The surface that this antibody Fv covers on its target, a RidA family protein from Actinomycetes, consists mostly of loops, in which hydrophobic side chains and exposed backbone lie among several acidic residues. Every structure and every effect on binding described here is computed rather than measured.

Target sequence: MDRTAVVADGASKPAGPYSHAVRSGDLLFISGQGPFDNQGALVGTTFAEHLRSVFDNLAIIARAAGGDINDIVRLGAYLEDYSNFQEYNAFMGEYLRPPYPARTTIPVPTLGIPIELDAVIAMPPRATQPPTA

Starting Fv: VH: EVQLVQSGAEVKKPGSSVKVSCKASGGTFSKSLISWVRQAPGQGLEWMGGIHPMFGLLNYAQKFQGRVTITADESTSTAYMELSSLRSEDTAVYYCARVIYGPKIKIIWGQGTLVTVSS VL: NFMLTQPHSVSESPGKTVTISCTRSSGSLFNSLFYWYQQRPGSAPTTVIYRTKQRPSGVPDRFSGSIDSSSNSASLTISGLKTEDEADYYCQSNEYRSLDMVFGGGTKLTVL

Modelled complex:
């Protein structure tokens, strides 16, 4: 079993027992991301600005791990206010390229954080060393 | 229109209990966070605890743990805060605040309930 | 747990600008949201800033909120001060993803 934790540049240390992302085989599992910058400050004032911030954070973590956000295979979306669903849905379709990820979107009590996203990214194949003969 | 109406002022003896009500109108009550905040004469705002009925979230400030009970009755859209073992230093105005989440967060305060604890 | 520290009082003349600070005692501002409440004597608080920078409907645009990660603080700025702005102002934040509200000690604003 081969699991590798990933730390994105400029990210603050985790506040608890979790990683920004964990690679297992050809998949990268990214922990829930909010619309916060690398200093932990809320980015933006509109839902659209919050959306871009969260998707950009996923992209930054994917790149730090050697992947690409457009290879996303799973997206979990956690909305404070479900009336924002259509705006979220439209933004996702413009930000990502087909084929789109498998998706779950639900309302949750984020207590002031407009949106949180987690993701699974398909990773490029690792270079494997052949056995030394 | 979203409003919070609290129960009226009370005078209590030391050692007794008080139960303050906070009736909400407008919006879906169970989807709101209700917080209880008190203010002693001439002092600042002090958080006591809060409840989110839909998600079953409930927490109390450490200072009041064991003396405060916060409940909500969804059928009447009313939250309650009960403080037991009252002391003179519990004399304060008790506020409820309702947090309504959405594209814009609304934080609506009740009018306050004066509780006076005297012998 | 953390504390929020505000100046006890500030004063300024009508038409001028005042800034009220709210400094977090420990930990970073990571995932922190700040709220500001105005309280006139004898009245319940009212919200003037939510989610760090947002104004509720009906709050004049001369009220603004900001954050400064280098000083680990949030600020309320009131420009074009009016005599009706004289009040106590409280900042508030939460522990991360927690119901637990943390209030600053309050700042008495005097408009002279």
């Amino acid at each position: 079993m081969d699991r590798t934790a990933v730390v994105a540049d400029g990210a603050s240390k985790p506040a608890g027992p979790y990683s920004h992302a964990v690679r297992s085989g050809d998949l990268l599992f990214i922990s829930g991301q909010g619309p916060f910058d690398n200093q932990g400050a809320l980015v933006g004032t509109t839902f659209a600005e919050h959306l871009r911030s969260v998707f950009d954070n996923l992209a930054i973590i994917a790149r730090a791990a050697g992947g690409d956000i457009n290879d996303i295979v799973r997206l979990g979306a956690y909305l404070e206010d479900y009336s924002n669903f259509q705006e979220y849905n439209a933004f996702m379709g413009e930000y990502l390229r087909p084929p789109y990820p498998a998706r779950t979107t639900i309302p949750v009590p984020t207590l002031g954080i407009p949106i949180e996203l987690d993701a699974v990214i398909a990773m490029p194949p690792r270079a494997t060393q052949p056995p030394t003969a | 229109e979203v409003q919070l109406v609290q129960s009226g002022a009370e005078v209590k003896k030391p050692g007794s209990s008080v139960k303050v009500s906070c009736k909400a109108s407008g919006g879906t009550f169970s989807k709101s966070l209700i917080s209880w905040v008190r203010q002693a004469p001439g002092q600042g705002l002090e958080w006591m605890g809060g409840i989110h009925p839909m998600f079953g979230l409930l927490n109390y400030a450490q200072k009041f743990q064991g003396r405060v009970t916060i409940t909500a009755d969804e059928s009447t859209s009313t939250a309650y805060m009960e403080l037991s073992s009252l002391r003179s230093e519990d004399t304060a105005v008790y506020y409820c605040a309702r947090v309504i989440y959405g594209p814009k967060i609304k934080i609506i305060w009740g009018q306050g309930t004066l509780v006076t604890v005297s012998s | 747990n953390f504390m929020l520290t505000q100046p006890h009082s500030v004063s300024e003349s009508p038409g001028k600008t005042v800034t009220i600070s709210c400094t977090r005692s420990s930990g970073s501002l990571f995932n922190s949201l700040f709220y500001w409440y105005q309280q006139r004597p004898g009245s319940a608080p009212t919200t003037v800033i939510y989610r760090t920078k947002q104004r509720p409907s009906g709050v004049p645009d001369r009220f603004s909120g900001s954050i400064d990660s280098s000083s680990n603080s949030a600020s309320l700025t009131i420009s074009g001060l009016k005599t009706e702005d004289e009040a106590d102002y409280y900042c508030q934040s939460n522990e991360y993803r927690s119901l637990d509200m943390v209030f600053g000690g309050g700042t008495k604003l005097t408009v002279l």

Residues are numbered sequentially along each chain, not by an antibody scheme, and binder residues are marked VH or VL. Each design is made from, and compared with, the best one so far, called the template.

The first design, VL R97N, replaces a CDR-L3 arginine that forms a salt bridge with target E116. The mutation is predicted to leave binding about unchanged, and the template stays. The asparagine only grazes target T110 and L111, which suggests that the salt bridge contributes little net energy, as is common for charge pairs near solvent.

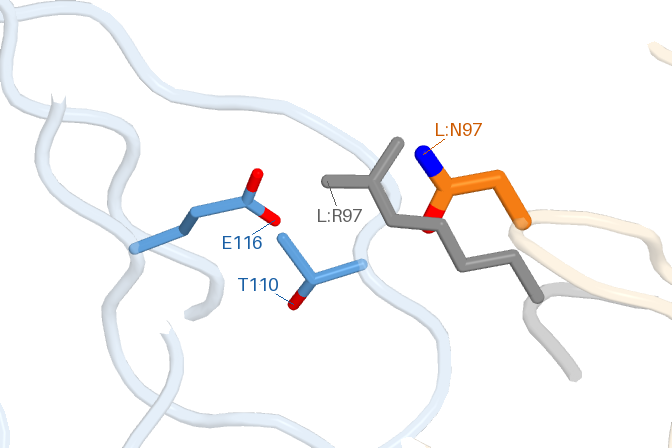
VL R97N beside target T110 and E116, with the old side chain gray, the new one orange and target residues blue. Each close-up shows one of several predicted models, with close polar atoms joined by dashes; the description keeps to bonds found in a majority of the models.

VL R51S alters a CDR-L2 arginine that rests on target L42 and P114, pairs with E80 and hydrogen-bonds to the G112 backbone. Carrying it, the Fv is predicted to bind far more weakly than the template. No reliable pose emerges, but serine presumably lacks the reach to replace these contacts.

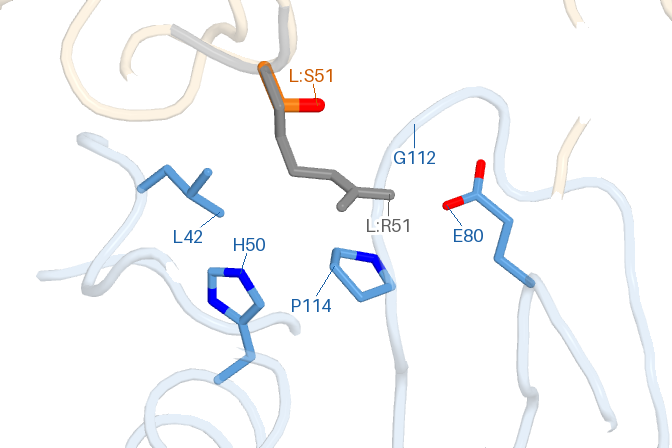
VL R51S laid onto the template's pose, with target L42, H50, E80, G112 and P114.

In CDR-L1, VL L33W replaces a leucine lying against target F36, L42 and G112. This variant is expected to be less able to bind. Its placement is uncertain, although an indole may simply be too bulky for the site.

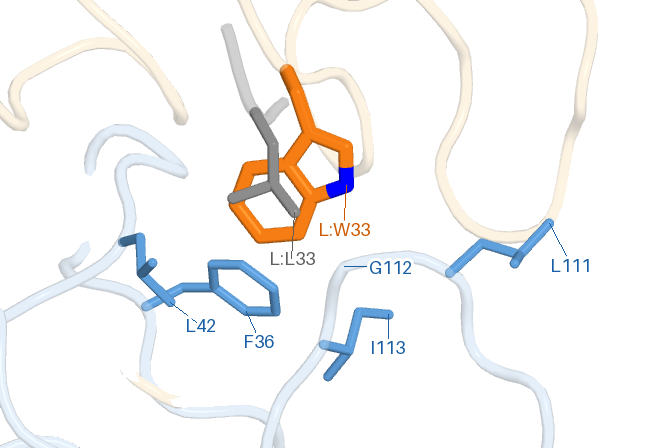
VL L33W with target F36, L42, L111, G112 and I113.

The next design combines VH Y101L with VL R51K/K53S. The CDR-H3 tyrosine lies against target E80, L111 and G112, the arginine makes the contacts described above, and the lysine at VL 53 brushes target L42. In the prediction, the combination hurts badly. With no trustworthy pose and three simultaneous mutations, the loss cannot be assigned to any one of them.

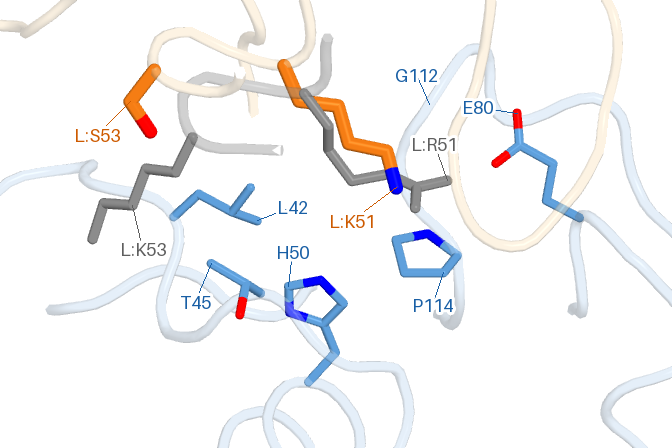
VL R51K/K53S with target L42, T45, E80, G112 and P114.

VH F55Y with VL Q54N/L99I changes a CDR-H2 phenylalanine on target V108 and P109, a CDR-L2 glutamine on T45, and a CDR-L3 leucine that scarcely reaches L111. The result is a predicted gain for binding, and this design becomes the template. VH Y55 keeps the contact with target P109, VL N54 hydrogen-bonds to the backbone of target T45, and VL I99 settles against target L111. Either the new bond or the closer packing could be responsible, since none of the mutations is tested alone.

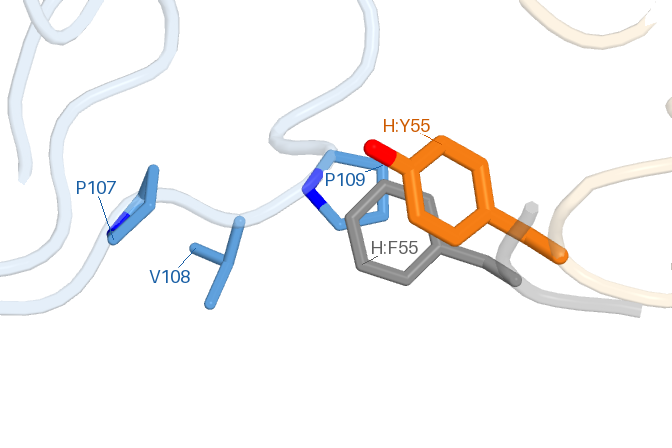
VH F55Y with target P107, V108 and P109.

VH Y101Q exchanges the ring lying on target E80, L111 and G112 for a flexible amide. The predicted outcome is a large loss of affinity. The complex cannot be modelled with confidence, but glutamine probably offers too little flat, nonpolar surface to stand in for tyrosine.

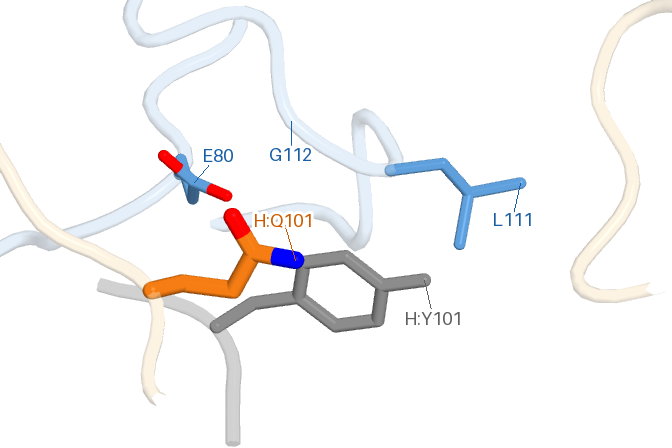
VH Y101Q with target E80, L111 and G112.

VL N31Y concerns a CDR-L1 asparagine that, in the template, hydrogen-bonds to target S12, touches F36 and shares a backbone-to-backbone hydrogen bond with G40. The mutation is predicted to strengthen binding and is carried forward. Tyrosine keeps the backbone bond and the contact with target F36 while also covering A15 and G40. Its ring probably suits these small residues, which leave room for a close approach.

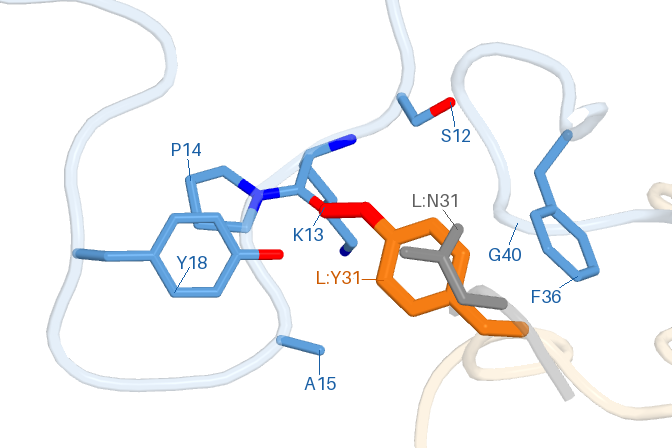
VL N31Y with target residues including S12, A15, F36 and G40.

VL L33Y replaces the leucine now nestled among target F36, L42, G112 and I113. With this mutation, the Fv is expected to be a far weaker binder than the template. No dependable pose is obtained, but together with the tryptophan result it suggests a site too confined for large aromatic rings.

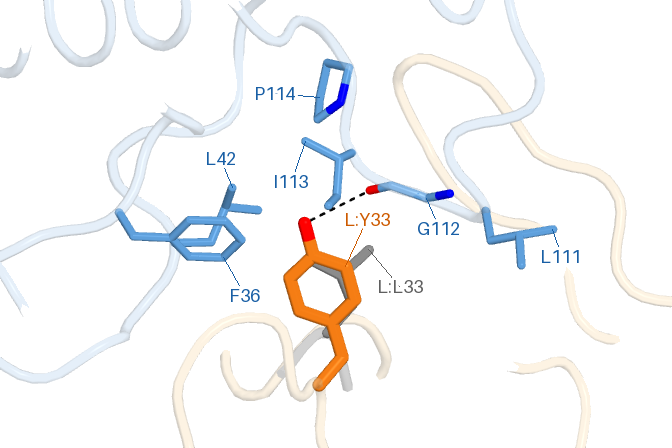
VL L33Y with target residues including F36, L42, G112 and I113.

VL L29K puts a charge in place of a CDR-L1 leucine that contacts target A41. The variant is modelled as far less able to bind. Lysine forms a hydrogen bond with target Q39, but VL Y31 loses both its contact with target A15 and its backbone bond to G40. The leucine may therefore help hold the loop in position.

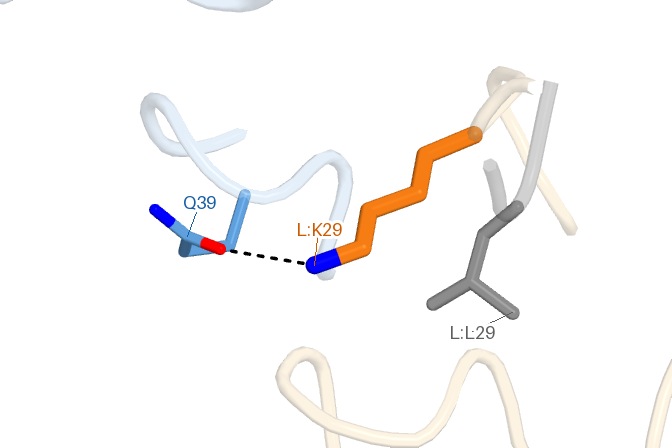
VL L29K near target Q39, with the template laid onto the new pose.

VL Y31G/L33G/R97Y removes the tyrosine on target A15, F36 and G40, the leucine in the neighbouring hydrophobic patch, and the arginine paired with E116. The combination appears to hurt predicted binding severely. Neither glycine holds a stable contact, and the Fv shifts. VL Y97 meets target T110 and I113 and hydrogen-bonds to E116, while other contacts are gained and lost elsewhere. The gains probably cannot offset a stripped, more flexible CDR-L1, although the individual effects are not separated.

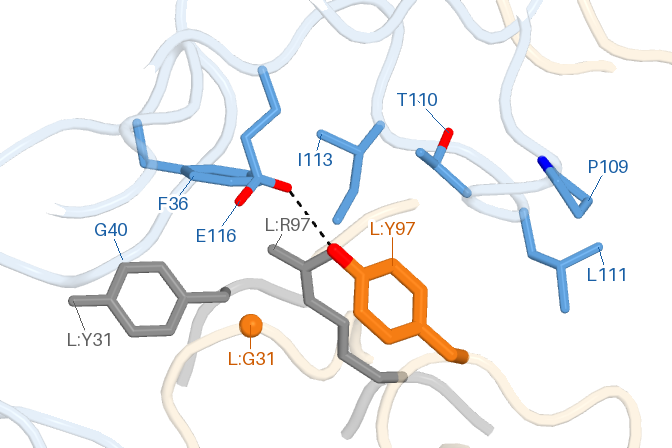
VL Y31G/R97Y with target residues including F36, G40, T110, I113 and E116.

VL S28L/L33V/Y35H changes the same leucine along with two CDR-L1 residues at the margin, a serine grazing target Q39 and a tyrosine grazing G112. This design is a large predicted loss for binding. VL L28 reaches target A15, but VL V33 retains only target G112, VL H35 has no lasting contact, and VL Y31 loses its backbone bond to target G40. Valine may be too short for the patch, though the other mutations could also contribute.

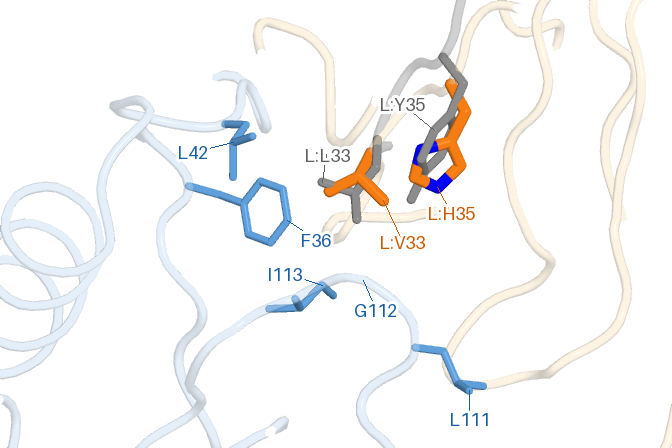
VL L33V/Y35H with target F36, L42, L111, G112 and I113.

VL I99W enlarges the isoleucine resting on target L111. The predicted outcome is a loss of affinity. Tryptophan still touches that leucine, and new contacts appear elsewhere, but VH Y101 parts from target L111 and G112, and VH P103 from target D81. The larger ring seems to be accommodated at the expense of CDR-H3.

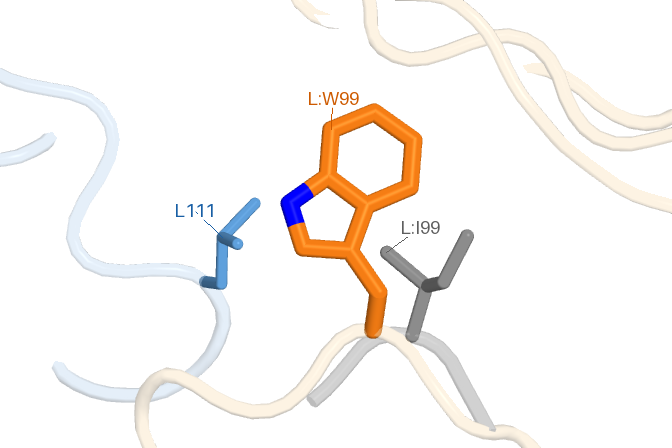
VL I99W with target L111.

VL T52F replaces a CDR-L2 threonine that only skims target L42. It is predicted to weaken binding greatly. Phenylalanine finds no stable partner and the pose shifts, separating VL Y31 from its backbone bond with target G40, VL L33 from target F36, and VH P103 from target D81. A position with little direct contact may thus still govern how the Fv sits.

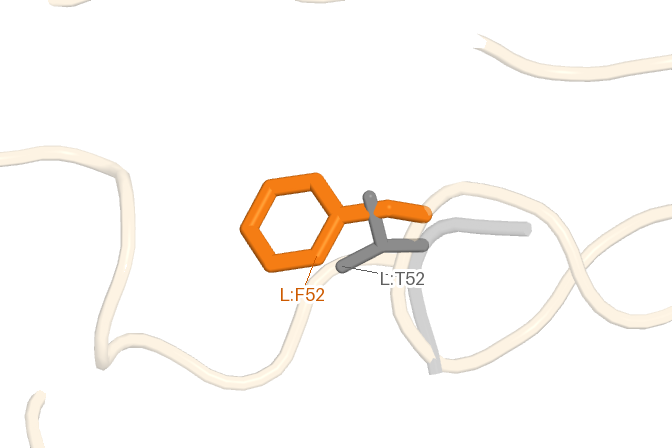
VL T52F, with the template laid onto the new pose.

VH Y101M substitutes a flexible, nonpolar chain for the tyrosine on target E80, L111 and G112. Carrying it, the Fv is computed to be a far weaker binder than the template. Methionine keeps only target E80, and although VL F30 gains target K13, VH P103 loses target D81 and VL Y31 its packing against target G40. Hydrophobicity alone appears insufficient here, and the shape of the ring probably matters.

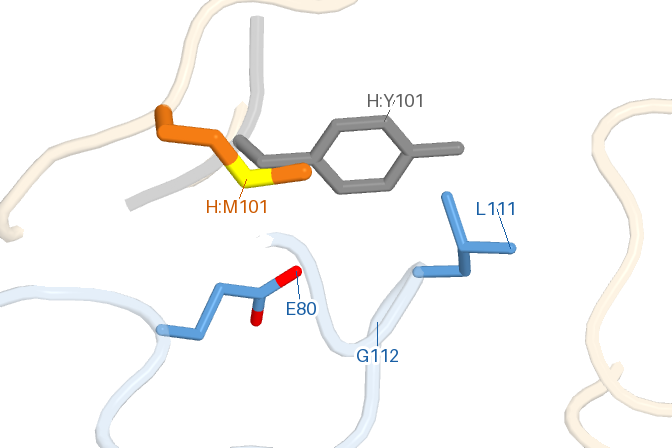
VH Y101M with target E80, L111 and G112.

VH P103N replaces a CDR-H3 proline lying against target D81. The mutation is predicted to help and is retained. Asparagine preserves that contact and adds a hydrogen bond to the aspartate from its own backbone. Proline has no amide hydrogen to donate, so the gain plausibly comes from freeing the backbone more than from the new side chain.

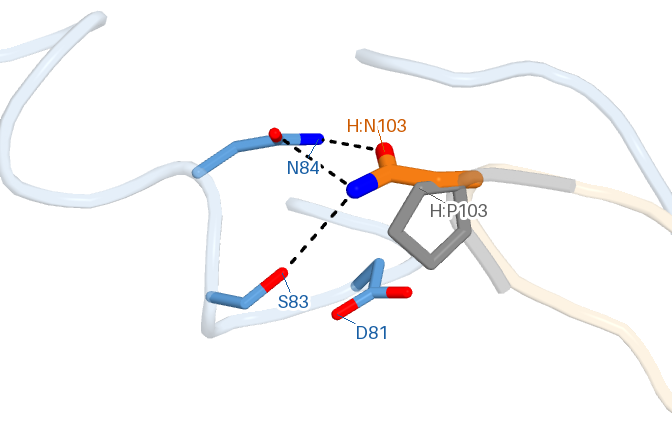
VH P103N with target D81, S83 and N84.

The best design overall carries VH F55Y/P103N and VL N31Y/Q54N/L99I. It is predicted to bind far better than the starting Fv, and its interface is modelled with confidence.

Final Fv: VH: EVQLVQSGAEVKKPGSSVKVSCKASGGTFSKSLISWVRQAPGQGLEWMGGIHPMYGLLNYAQKFQGRVTITADESTSTAYMELSSLRSEDTAVYYCARVIYGNKIKIIWGQGTLVTVSS VL: NFMLTQPHSVSESPGKTVTISCTRSSGSLFYSLFYWYQQRPGSAPTTVIYRTKNRPSGVPDRFSGSIDSSSNSASLTISGLKTEDEADYYCQSNEYRSIDMVFGGGTKLTVL

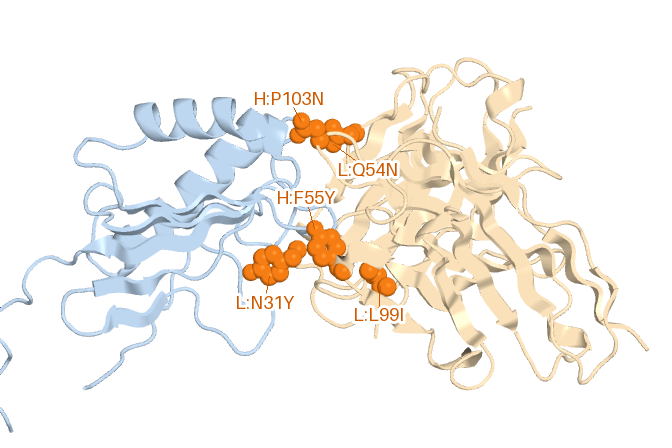
The final complex, with the target pale blue, the binder pale orange and side chains that differ from the start as orange spheres.

The predictions favor a binder that fits the target's hydrophobic loops closely and hydrogen-bonds to their backbone. The interface appears to rest on a tyrosine ring at VH 101 over target L111 and G112, a leucine at VL 33 against target F36 and L42, and an arginine at VL 51. In the final model that arginine keeps target L42, P114 and the G112 backbone without the E80 salt bridge, so its reach may matter more than its charge pairing. Around this core, the predictions favor tyrosine at VL 31, a backbone donor at VH 103 facing target D81 and, as a group, VH Y55 with VL N54 and I99. The salt bridge from VL 97 seems dispensable. They disfavor large aromatics at VL 33, 52 and 99, lysine at VL 29, a short side chain at VL 51, and removal of the ring at VH 101.